# Fitting an antibody Fv to a charged surface of a Thiomonas H-NS-like protein

A small protein surface rich in charged residues poses a difficult chemical problem. Its polar groups are well solvated, so a binder must replace the hydrogen bonds to water that it strips away, with little hydrophobic area to offset the cost. Such a surface, made mostly of short helices and loops, was presented by the target studied here, a Thiomonas protein containing an H-NS-like C-terminal DNA-binding domain.

Target sequence: MSSYVDLMKQIADLQAQADAMAREEKAAAVLRVKDIMREYGLTLSDLGGMSHASSSRKGVAVPPKYRHPASGALWSGRGQKPRWLREEIAQGRTADEFLIDRVS

Starting Fv: VH: EVQLVESGGDLVKPGGSLKLSCAASRFTFSIYIMSWVRQTPDKRLEWVATIDQDGDDQYYPDSVKGRFTISRDNAKNTLYLQMSSLRSEDTAMYYCARLEGGALQYWGQGTSVTVSS VL: DVVMTQTPLSLPVSLGDQASISCRSSQSLLHSSGYNYLHWYLQKPGQSPKVLMYKASNRASGVSDRFSGSGSGTDFTLKISRVEAEDLGVYFCSQSLKLPRTFGAGTKLELK

Predicted starting complex, target first:
């Protein structure tokens, strides 16, 4: 049987591994985005909303945090809950069950 | 650990009104979906209402829709059920429960409602 | 509404027996996530219901590994490997895939 201490070590190790994987995936994604932009001659202004000069502006995209398994619909976790999530909550599911990229 | 304590059950006449309360403690009430479930005298269980974490969305079966209102006060860690136009078939033990993973993971002790002439 | 049918309605046992309770739903309980939203509750005499199993096969916190749940879609089974006195009471299955949430009529586990 695993001791409490052993289980807590496994949790910490898995968390560290997940963080490292997320960092690597983000770095790879940035390189792919840069490659696409270079290939098609895109600038930040071409990507829309980003050409407005303010970090607090409404046009700054918030990365999605949640995904609906059936529809693929996304939600940032901010603002009003989407209809798909309200329907899931009505049935007793919570947003945590739909987190995109981590074990919770 | 988790503690849910219902109150406000009473004997009332048909057509009457009653407000139930559920005091929650020993957990962070505001982050959980909450429900009312009742057990009729024949021991069958029936879902009565569900409310989301911030109280914006409420859900009811047709049997109580328009007559019952679920609400919550997150500052007071309290769940409510306002019942009106009560009928004899509303006679039951009323439980509040905490939802998690689709299931009613924690139940209170119940409060008894009797609707009789 | 999704109808939940439990069999048997009464299950007399001796302590130490294996016990098996069936729950059948009128519609599939398989969610697009891959989980079946079928739950089991035990109501001991004089007590409120308590969760035993959720999402078909997951034991709730503090529940003995003598309890196991299985099944998918419309047919589900709760098994008790060795019945103890504290297991006596009424077992309810419930679904939370479709509104309204619905419950089976219960199975009373009782001594012979």
């Amino acid at each position: 049987m695993s001791s409490y201490v052993d289980l807590m070590k496994q949790i910490a190790d898995l968390q560290a591994q997940a963080d490292a994987m997320a960092r690597e995936e983000k770095a790879a994604a940035v390189l792919r985005v840069k490659d696409i932009m270079r290939e098609y001659g895109l600038t930040l202004s071409d990507l829309g909303g980003m050409s407005h000069a303010s970090s607090s502006r409404k046009g700054v995209a918030v990365p999605p945090k949640y995904r609906h398994p059936a529809s693929g619909a996304l939600w940032s976790g901010r603002g009003q809950k989407p209809r798909w999530l309200r329907e899931e909550i009505a049935q007793g599911r919570t947003a945590d069950e739909f987190l995109i990229d981590r074990v919770s | 650990e988790v503690q849910l304590v219902e109150s406000g059950g009473d004997l009332v006449k048909p057509g009457g009104s009653l407000k139930l309360s559920c005091a929650a403690s020993r957990f962070t009430f505001s982050i959980y979906i909450m429900s009312w479930v009742r057990q009729t005298p024949d021991k069958r269980l029936e879902w009565v209402a569900t409310i989301d974490q911030d109280g914006d969305d409420q859900y009811y079966p047709d049997s109580v829709k328009g007559r019952f209102t679920i609400s919550r006060d997150n500052a007071k860690n309290t769940l409510y059920l306002q019942m009106s136009s009560l009928r004899s078939e509303d006679t039951a033990m009323y439980y509040c429960a905490r939802l998690e993973g689709g299931a009613l993971q924690y139940w209170g002790q119940g409060t008894s409602v009797t609707v009789s002439s | 509404d999704v109808v939940m049918t439990q069999t048997p309605l009464s299950l007399p046992v001796s302590l130490g027996d294996q016990a098996s309770i069936s729950c059948r739903s009128s519609q599939s309980l398989l969610h697009s996530s891959g989980y079946n939203y079928l739950h089991w509750y035990l109501q001991k005499p004089g007590q409120s219901p308590k969760v035993l199993m959720y999402k078909a096969s997951n034991r709730a916190s503090g529940v003995s590994d003598r309890f196991s749940g299985s099944g998918s879609g419309t047919d589900f089974t709760l098994k008790i490997s060795r019945v103890e006195a504290e297991d006596l009471g009424v077992y309810f299955c419930s679904q939370s895939l479709k509104l309204p949430r619905t419950f089976g009529a219960g199975t009373k586990l009782e001594l012979k």

Binding was never measured; all structures and outcomes came from a predictive model. Antibody residues are marked HC (heavy chain) or LC (light chain) and numbered sequentially along each chain. Each variant was built on, and compared with, the best design so far, called the baseline.

## 1. HC G101N

HC G101N scored about level with the starting design, which remained the baseline. The mutation gave a flexible glycine in CDR-H3 an amide side chain capable of hydrogen bonding. Neither antibody could be placed reliably on the target, however, so no partner could be assigned to it.

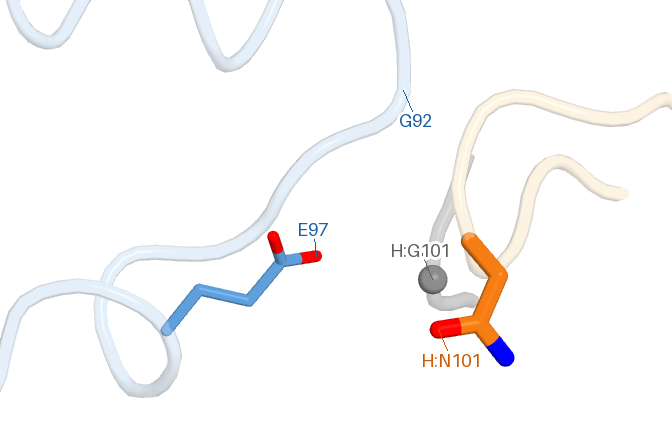
HC G101N is shown with target G92 and E97, with the old residue in gray, the new in orange and the target's residues in blue. These views use one predicted model apiece and draw its polar contacts as dashes; the description keeps to bonds found in a majority of the models.

## 2. HC E100H and LC H31K/S32M/L99N

Combining HC E100H with LC H31K/S32M/L99N gave a poorer predicted binder. CDR-H3 lost an acid, CDR-L1 gained a lysine and a methionine, and CDR-L3 became more polar. The binding mode remained uncertain, leaving the decline unexplained.

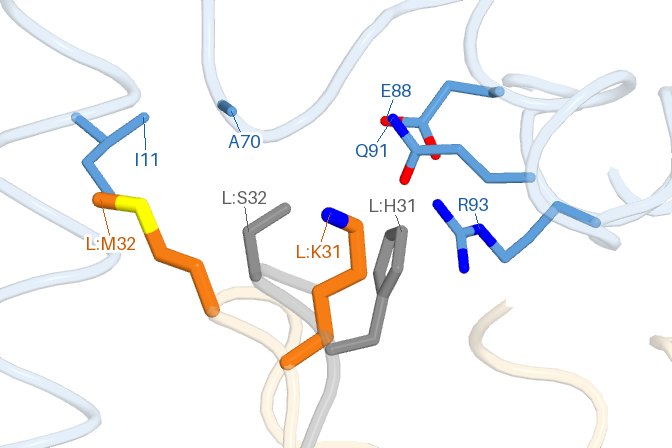
LC H31K/S32M is shown with target A70, E88, Q91 and R93, with the baseline superposed on the variant's pose.

## 3. LC L97Q

LC L97Q made no appreciable difference to predicted binding and was not retained. Glutamine replaced a hydrophobic CDR-L3 side chain with a polar one of similar size, but neither had dependable contacts to compare.

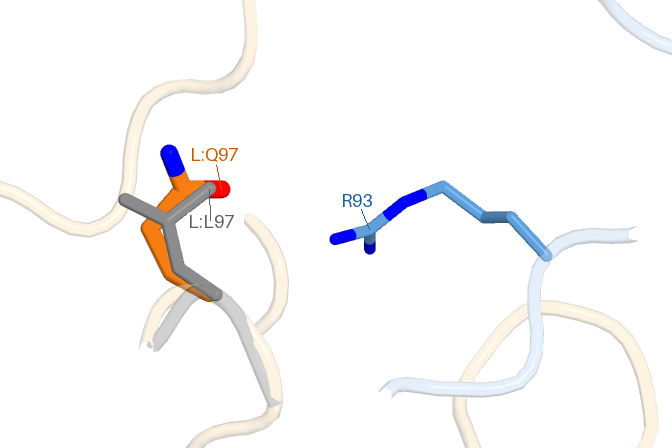
LC L97Q is overlaid beside target R93.

## 4. HC D57T

With HC D57T, the antibody scored below the baseline. CDR-H2 exchanged a carboxylate for a neutral, branched side chain. This single mutation showed that aspartate was preferred to threonine here, although the models were too uncertain to say why.

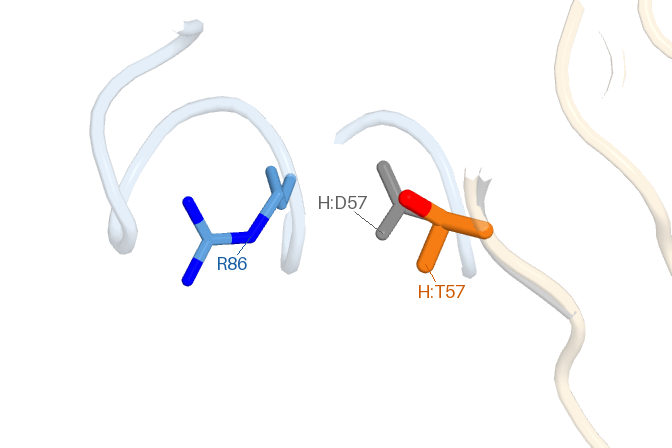
An overlay shows HC D57T with target R86.

## 5. HC D57N and LC S32R/S33P/L99V

The variant carrying HC D57N and LC S32R/S33P/L99V was a poorer predicted binder. It neutralized the same aspartate, placed a long cation and a rigid proline in CDR-L1, and shortened a CDR-L3 side chain. No credible complex emerged, and no single mutation could be blamed.

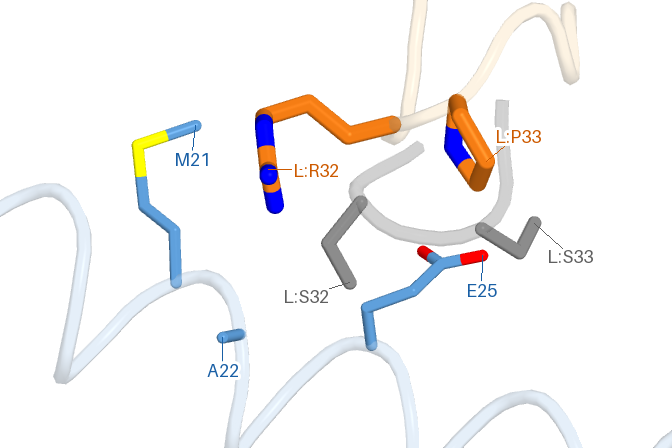
LC S32R/S33P is overlaid alongside target M21, A22 and E25.

## 6. HC G101L and LC H31M/Y37M/L99R

HC G101L together with LC H31M/Y37M/L99R scored below the baseline. Two CDR-L1 rings capable of hydrogen bonding became flexible methionines, while CDR-H3 gained bulk and CDR-L3 a positive charge. With the antibody's orientation unresolved, contacts offered no explanation.

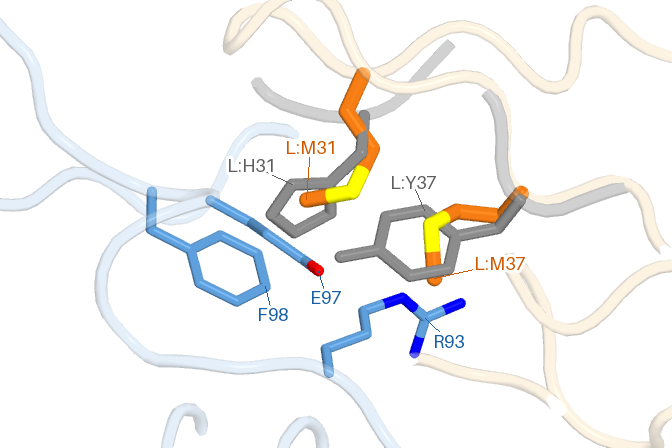
An overlay shows LC H31M/Y37M with target R93, E97 and F98.

## 7. HC Y59I/G102W and LC L97H/L99W

HC Y59I/G102W with LC L97H/L99W produced a poorer predicted binder. Both CDR3 loops received a tryptophan, CDR-L3 also gained a histidine, and CDR-H2 lost a ring. Large aromatics often anchor interfaces, but this combination settled into no well-defined position.

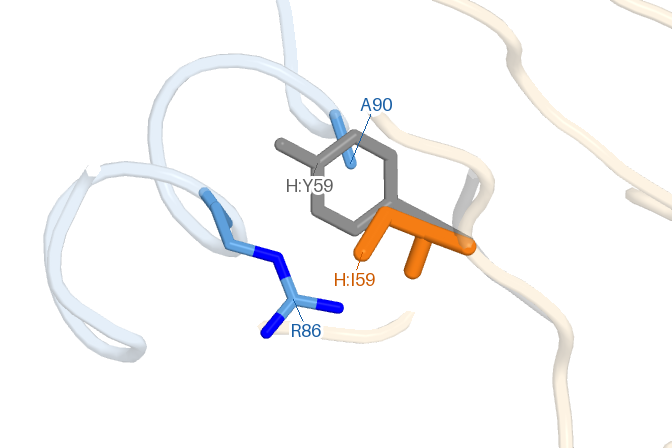
HC Y59I is overlaid beside target R86 and A90.

## 8. HC I33Y/D52Y/D57E/G101V

The HC I33Y/D52Y/D57E/G101V variant scored below the baseline. Tyrosines entered CDR-H1 and CDR-H2, the latter at the expense of an acid; another acid was lengthened, and valine restricted the CDR-H3 backbone. The placement was again too doubtful to interpret.

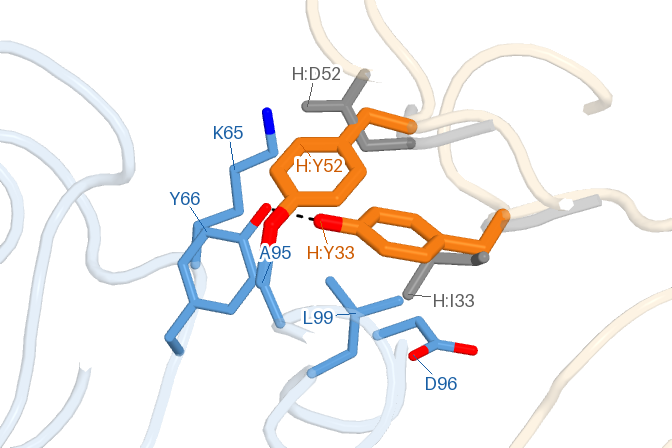
An overlay shows HC I33Y/D52Y with target K65, Y66, A95, D96 and L99.

## 9. HC G101H

HC G101H scored roughly the same as the baseline. Unlike the glycine, the histidine had identifiable contacts: a main-chain hydrogen bond to the backbone of target D96, and packing against target L99. These brought no clear advantage, so the starting design was kept.

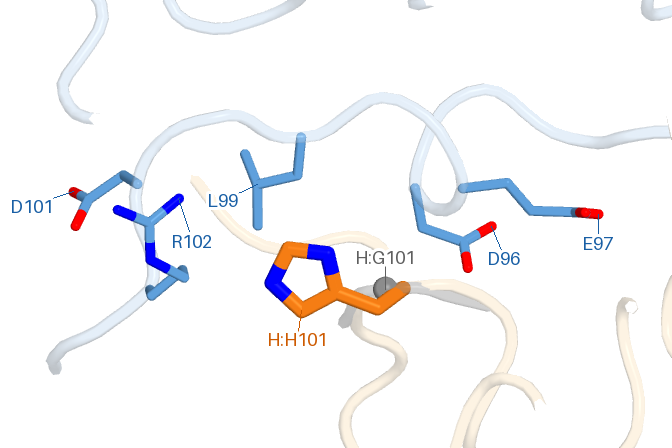
HC G101H is overlaid among target D96, E97, L99, D101 and R102.

## 10. HC Y59G and LC Y37N/S96R/L97F

Introducing HC Y59G and LC Y37N/S96R/L97F made the Fv a poorer predicted binder. Tyrosines were removed from CDR-H2 and CDR-L1, while CDR-L3 gained bulk and charge. Lost aromatic surface may have mattered, but there was no trustworthy interface to support that inference.

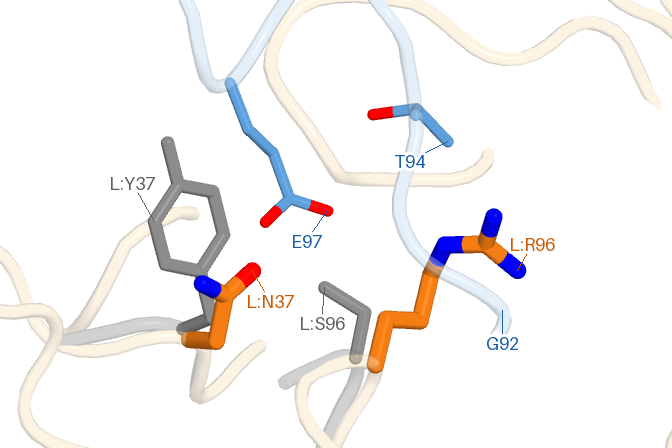
An overlay shows LC Y37N/S96R with target G92, T94 and E97.

## 11. HC I33F/L99A/G102S and LC L99T

HC I33F/L99A/G102S with LC L99T scored far above the baseline, and all four mutations were carried forward. Where the starting design had no settled position, this variant formed a defined interface.

In CDR-H1, HC F33 lay against target I89, T94 and A95, a small uncharged patch suited to a phenyl ring. In CDR-H3, HC A99 only grazed target T94. HC S102 rested against target R93 and E97 and hydrogen-bonded to target T94 through both its backbone and its hydroxyl, the latter reaching the target's main chain. In CDR-L3, LC T99 packed against target Q91 and made backbone hydrogen bonds to it.

The gain plausibly came from combining a nonpolar anchor with satisfied polar groups nearby, and the smaller alanine may have allowed a closer approach. This variant alone could not apportion the credit.

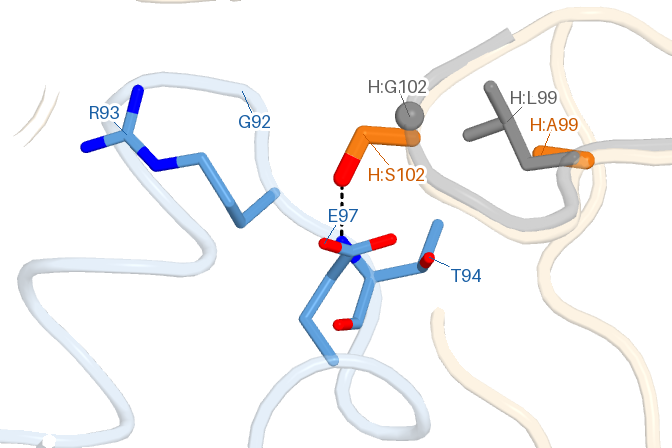
HC L99A/G102S is overlaid beside target G92, R93, T94 and E97.

## 12. HC G101N

On the new baseline, HC G101N gave a better predicted binder and was retained. The glycine had already made backbone hydrogen bonds to target T94 and D96. Asparagine preserved these and added a side-chain hydrogen bond to target R102, although HC Y32 lost its packing against target E24.

An amide oxygen is a good acceptor for arginine, making the added bond a likely source of the gain. The same mutation had been neutral in variant 1, which suggested that it helped only once CDR-H3 was held within reach of a partner.

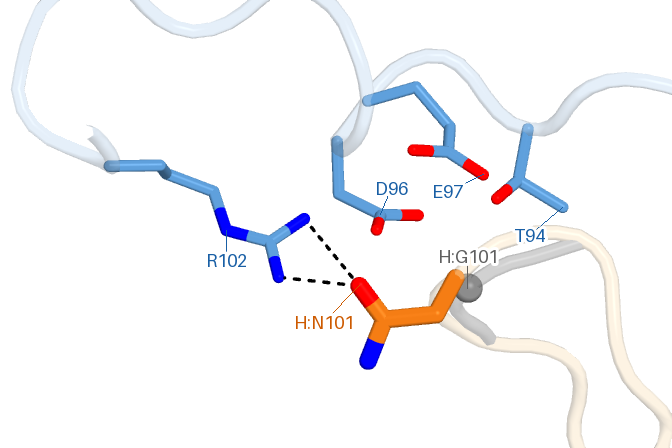
HC G101N is shown with target T94, D96, E97 and R102.

## 13. HC D52W/D57K and LC S32H/Y37W

HC D52W/D57K with LC S32H/Y37W scored far below the baseline. Beforehand, both CDR-H2 aspartates had formed salt bridges with target K81. LC Y37 had packed against target R93 and E97 and hydrogen-bonded to the latter, while LC S32 merely brushed target H68 and A70.

Afterwards, no reliable complex was predicted. Removing both acids and setting a lysine near target K81 probably turned attraction into repulsion, although loss of the tyrosine hydroxyl or crowding by the tryptophans could also have contributed.

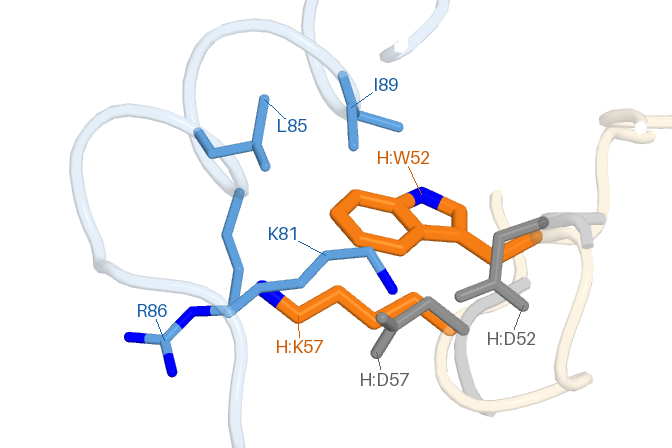
HC D52W/D57K is superposed on the baseline pose, with target K81, L85, R86 and I89.

## 14. HC F33I

The reversion HC F33I was a far poorer predicted binder. The phenylalanine had covered target I89, T94 and A95; with isoleucine, the whole binding mode became uncertain. This isolated HC F33 as essential to the baseline's predicted fit, without showing that it had been sufficient in variant 11.

Both residues are hydrophobic, so the ring's reach and flat face probably mattered. Tyrosine had brought no rescue in variant 8, but it carried an extra hydroxyl and sat in a different background that lacked HC D52.

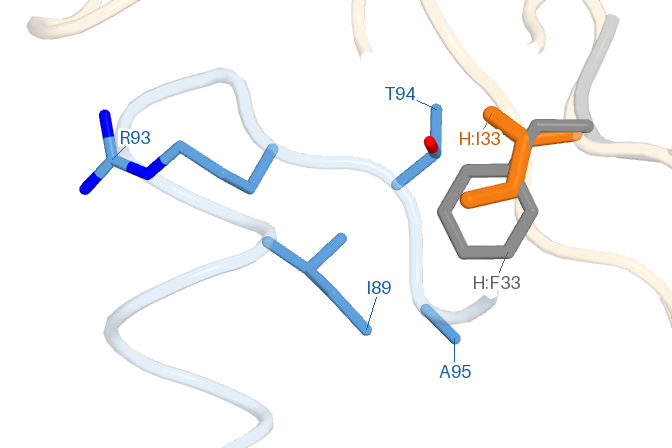
HC F33I is superposed on the baseline pose, with target I89, R93, T94 and A95.

## 15. HC Y59V/N101Q and LC S33W/Y37S

With HC Y59V/N101Q and LC S33W/Y37S, the antibody scored far below the baseline, and its position on the target became indeterminate. All four original residues had made contacts: HC Y59 with target I89 and A90, HC N101 with target T94, D96 and R102, LC S33 with target P69, and LC Y37 with target R93 and E97.

Valine and serine were probably too short to replace the tyrosines, while glutamine may have displaced the amide and tryptophan crowded the target proline. These effects could not be separated.

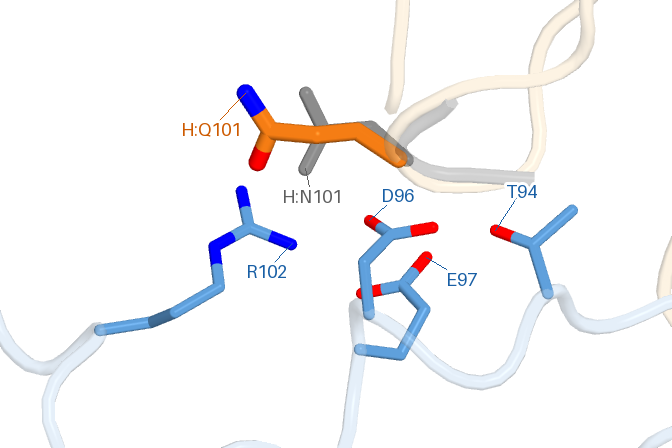
HC N101Q is superposed on the baseline pose, with target T94, D96, E97 and R102.

## 16. HC I31K/Y59F/E100S/Q105M

HC I31K/Y59F/E100S/Q105M was a better predicted binder and became the baseline. HC E100 had held a negative charge close to target D96, whereas the neutral serine only lightly touched target T94 and D96. Nearby, HC S102 gained a backbone hydrogen bond to target E97.

HC F59 kept the tyrosine's packing against target I89 and A90, so that contact did not require the hydroxyl. Neither HC position 31 nor 105 engaged the target consistently, before or after. Relief of charge repulsion was therefore the most plausible explanation, though HC E100S was never tested alone.

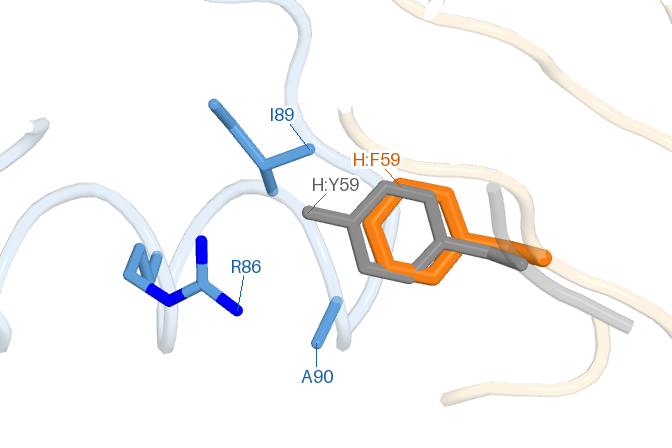
HC Y59F is shown with target R86, I89 and A90.

## The resulting design and the target's preferences

Variant 16 was the best design overall and scored far above the start, with a confidently predicted interface. It carried HC I31K/I33F/Y59F/L99A/E100S/G101N/G102S/Q105M and LC L99T.

Final Fv: VH: EVQLVESGGDLVKPGGSLKLSCAASRFTFSKYFMSWVRQTPDKRLEWVATIDQDGDDQFYPDSVKGRFTISRDNAKNTLYLQMSSLRSEDTAMYYCARASNSALMYWGQGTSVTVSS VL: DVVMTQTPLSLPVSLGDQASISCRSSQSLLHSSGYNYLHWYLQKPGQSPKVLMYKASNRASGVSDRFSGSGSGTDFTLKISRVEAEDLGVYFCSQSLKTPRTFGAGTKLELK

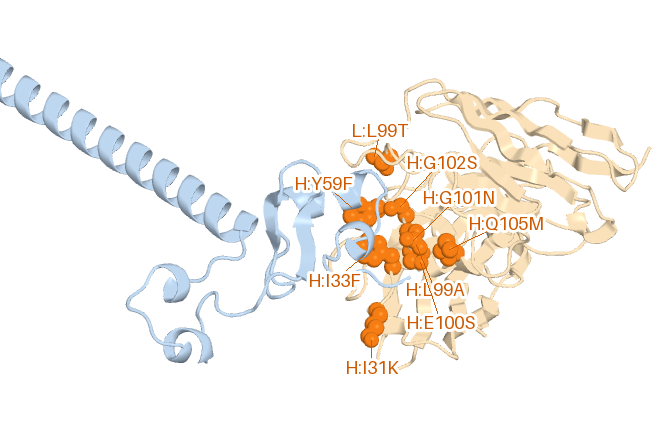
The final complex is shown with the target in pale blue, the binder in pale orange and the mutated side chains as orange spheres.

The predictions favored a compact aromatic contact around target I89, with phenylalanine at HC 33 and either phenylalanine or tyrosine at HC 59. Around it, they favored complementary charges: HC D52 and D57 paired with target K81, HC D57 also with target R86, and LC K55 with target E97.

In CDR-H3, the preferred pattern was small, neutral residues at HC 99 and 100, asparagine at HC 101 for target R102, and serine at HC 102 for target T94 and E97. The light chain supplied hydrogen-bonding rings, LC H31 for target E88 and LC Y37 for target E97, and the small LC S33 against target P69. LC S96 and L97 bonded to target R93, and LC T99 to target Q91, through their backbones, leaving their side-chain requirements less certain.

Single mutations most directly supported HC F33 and N101, and the predictions argued strongly against returning HC 33 to isoleucine. More tentatively, combined mutations argued against placing an acid beside target D96, putting bulk or positive charge opposite target K81, or trimming the rings at HC 59 and LC 37.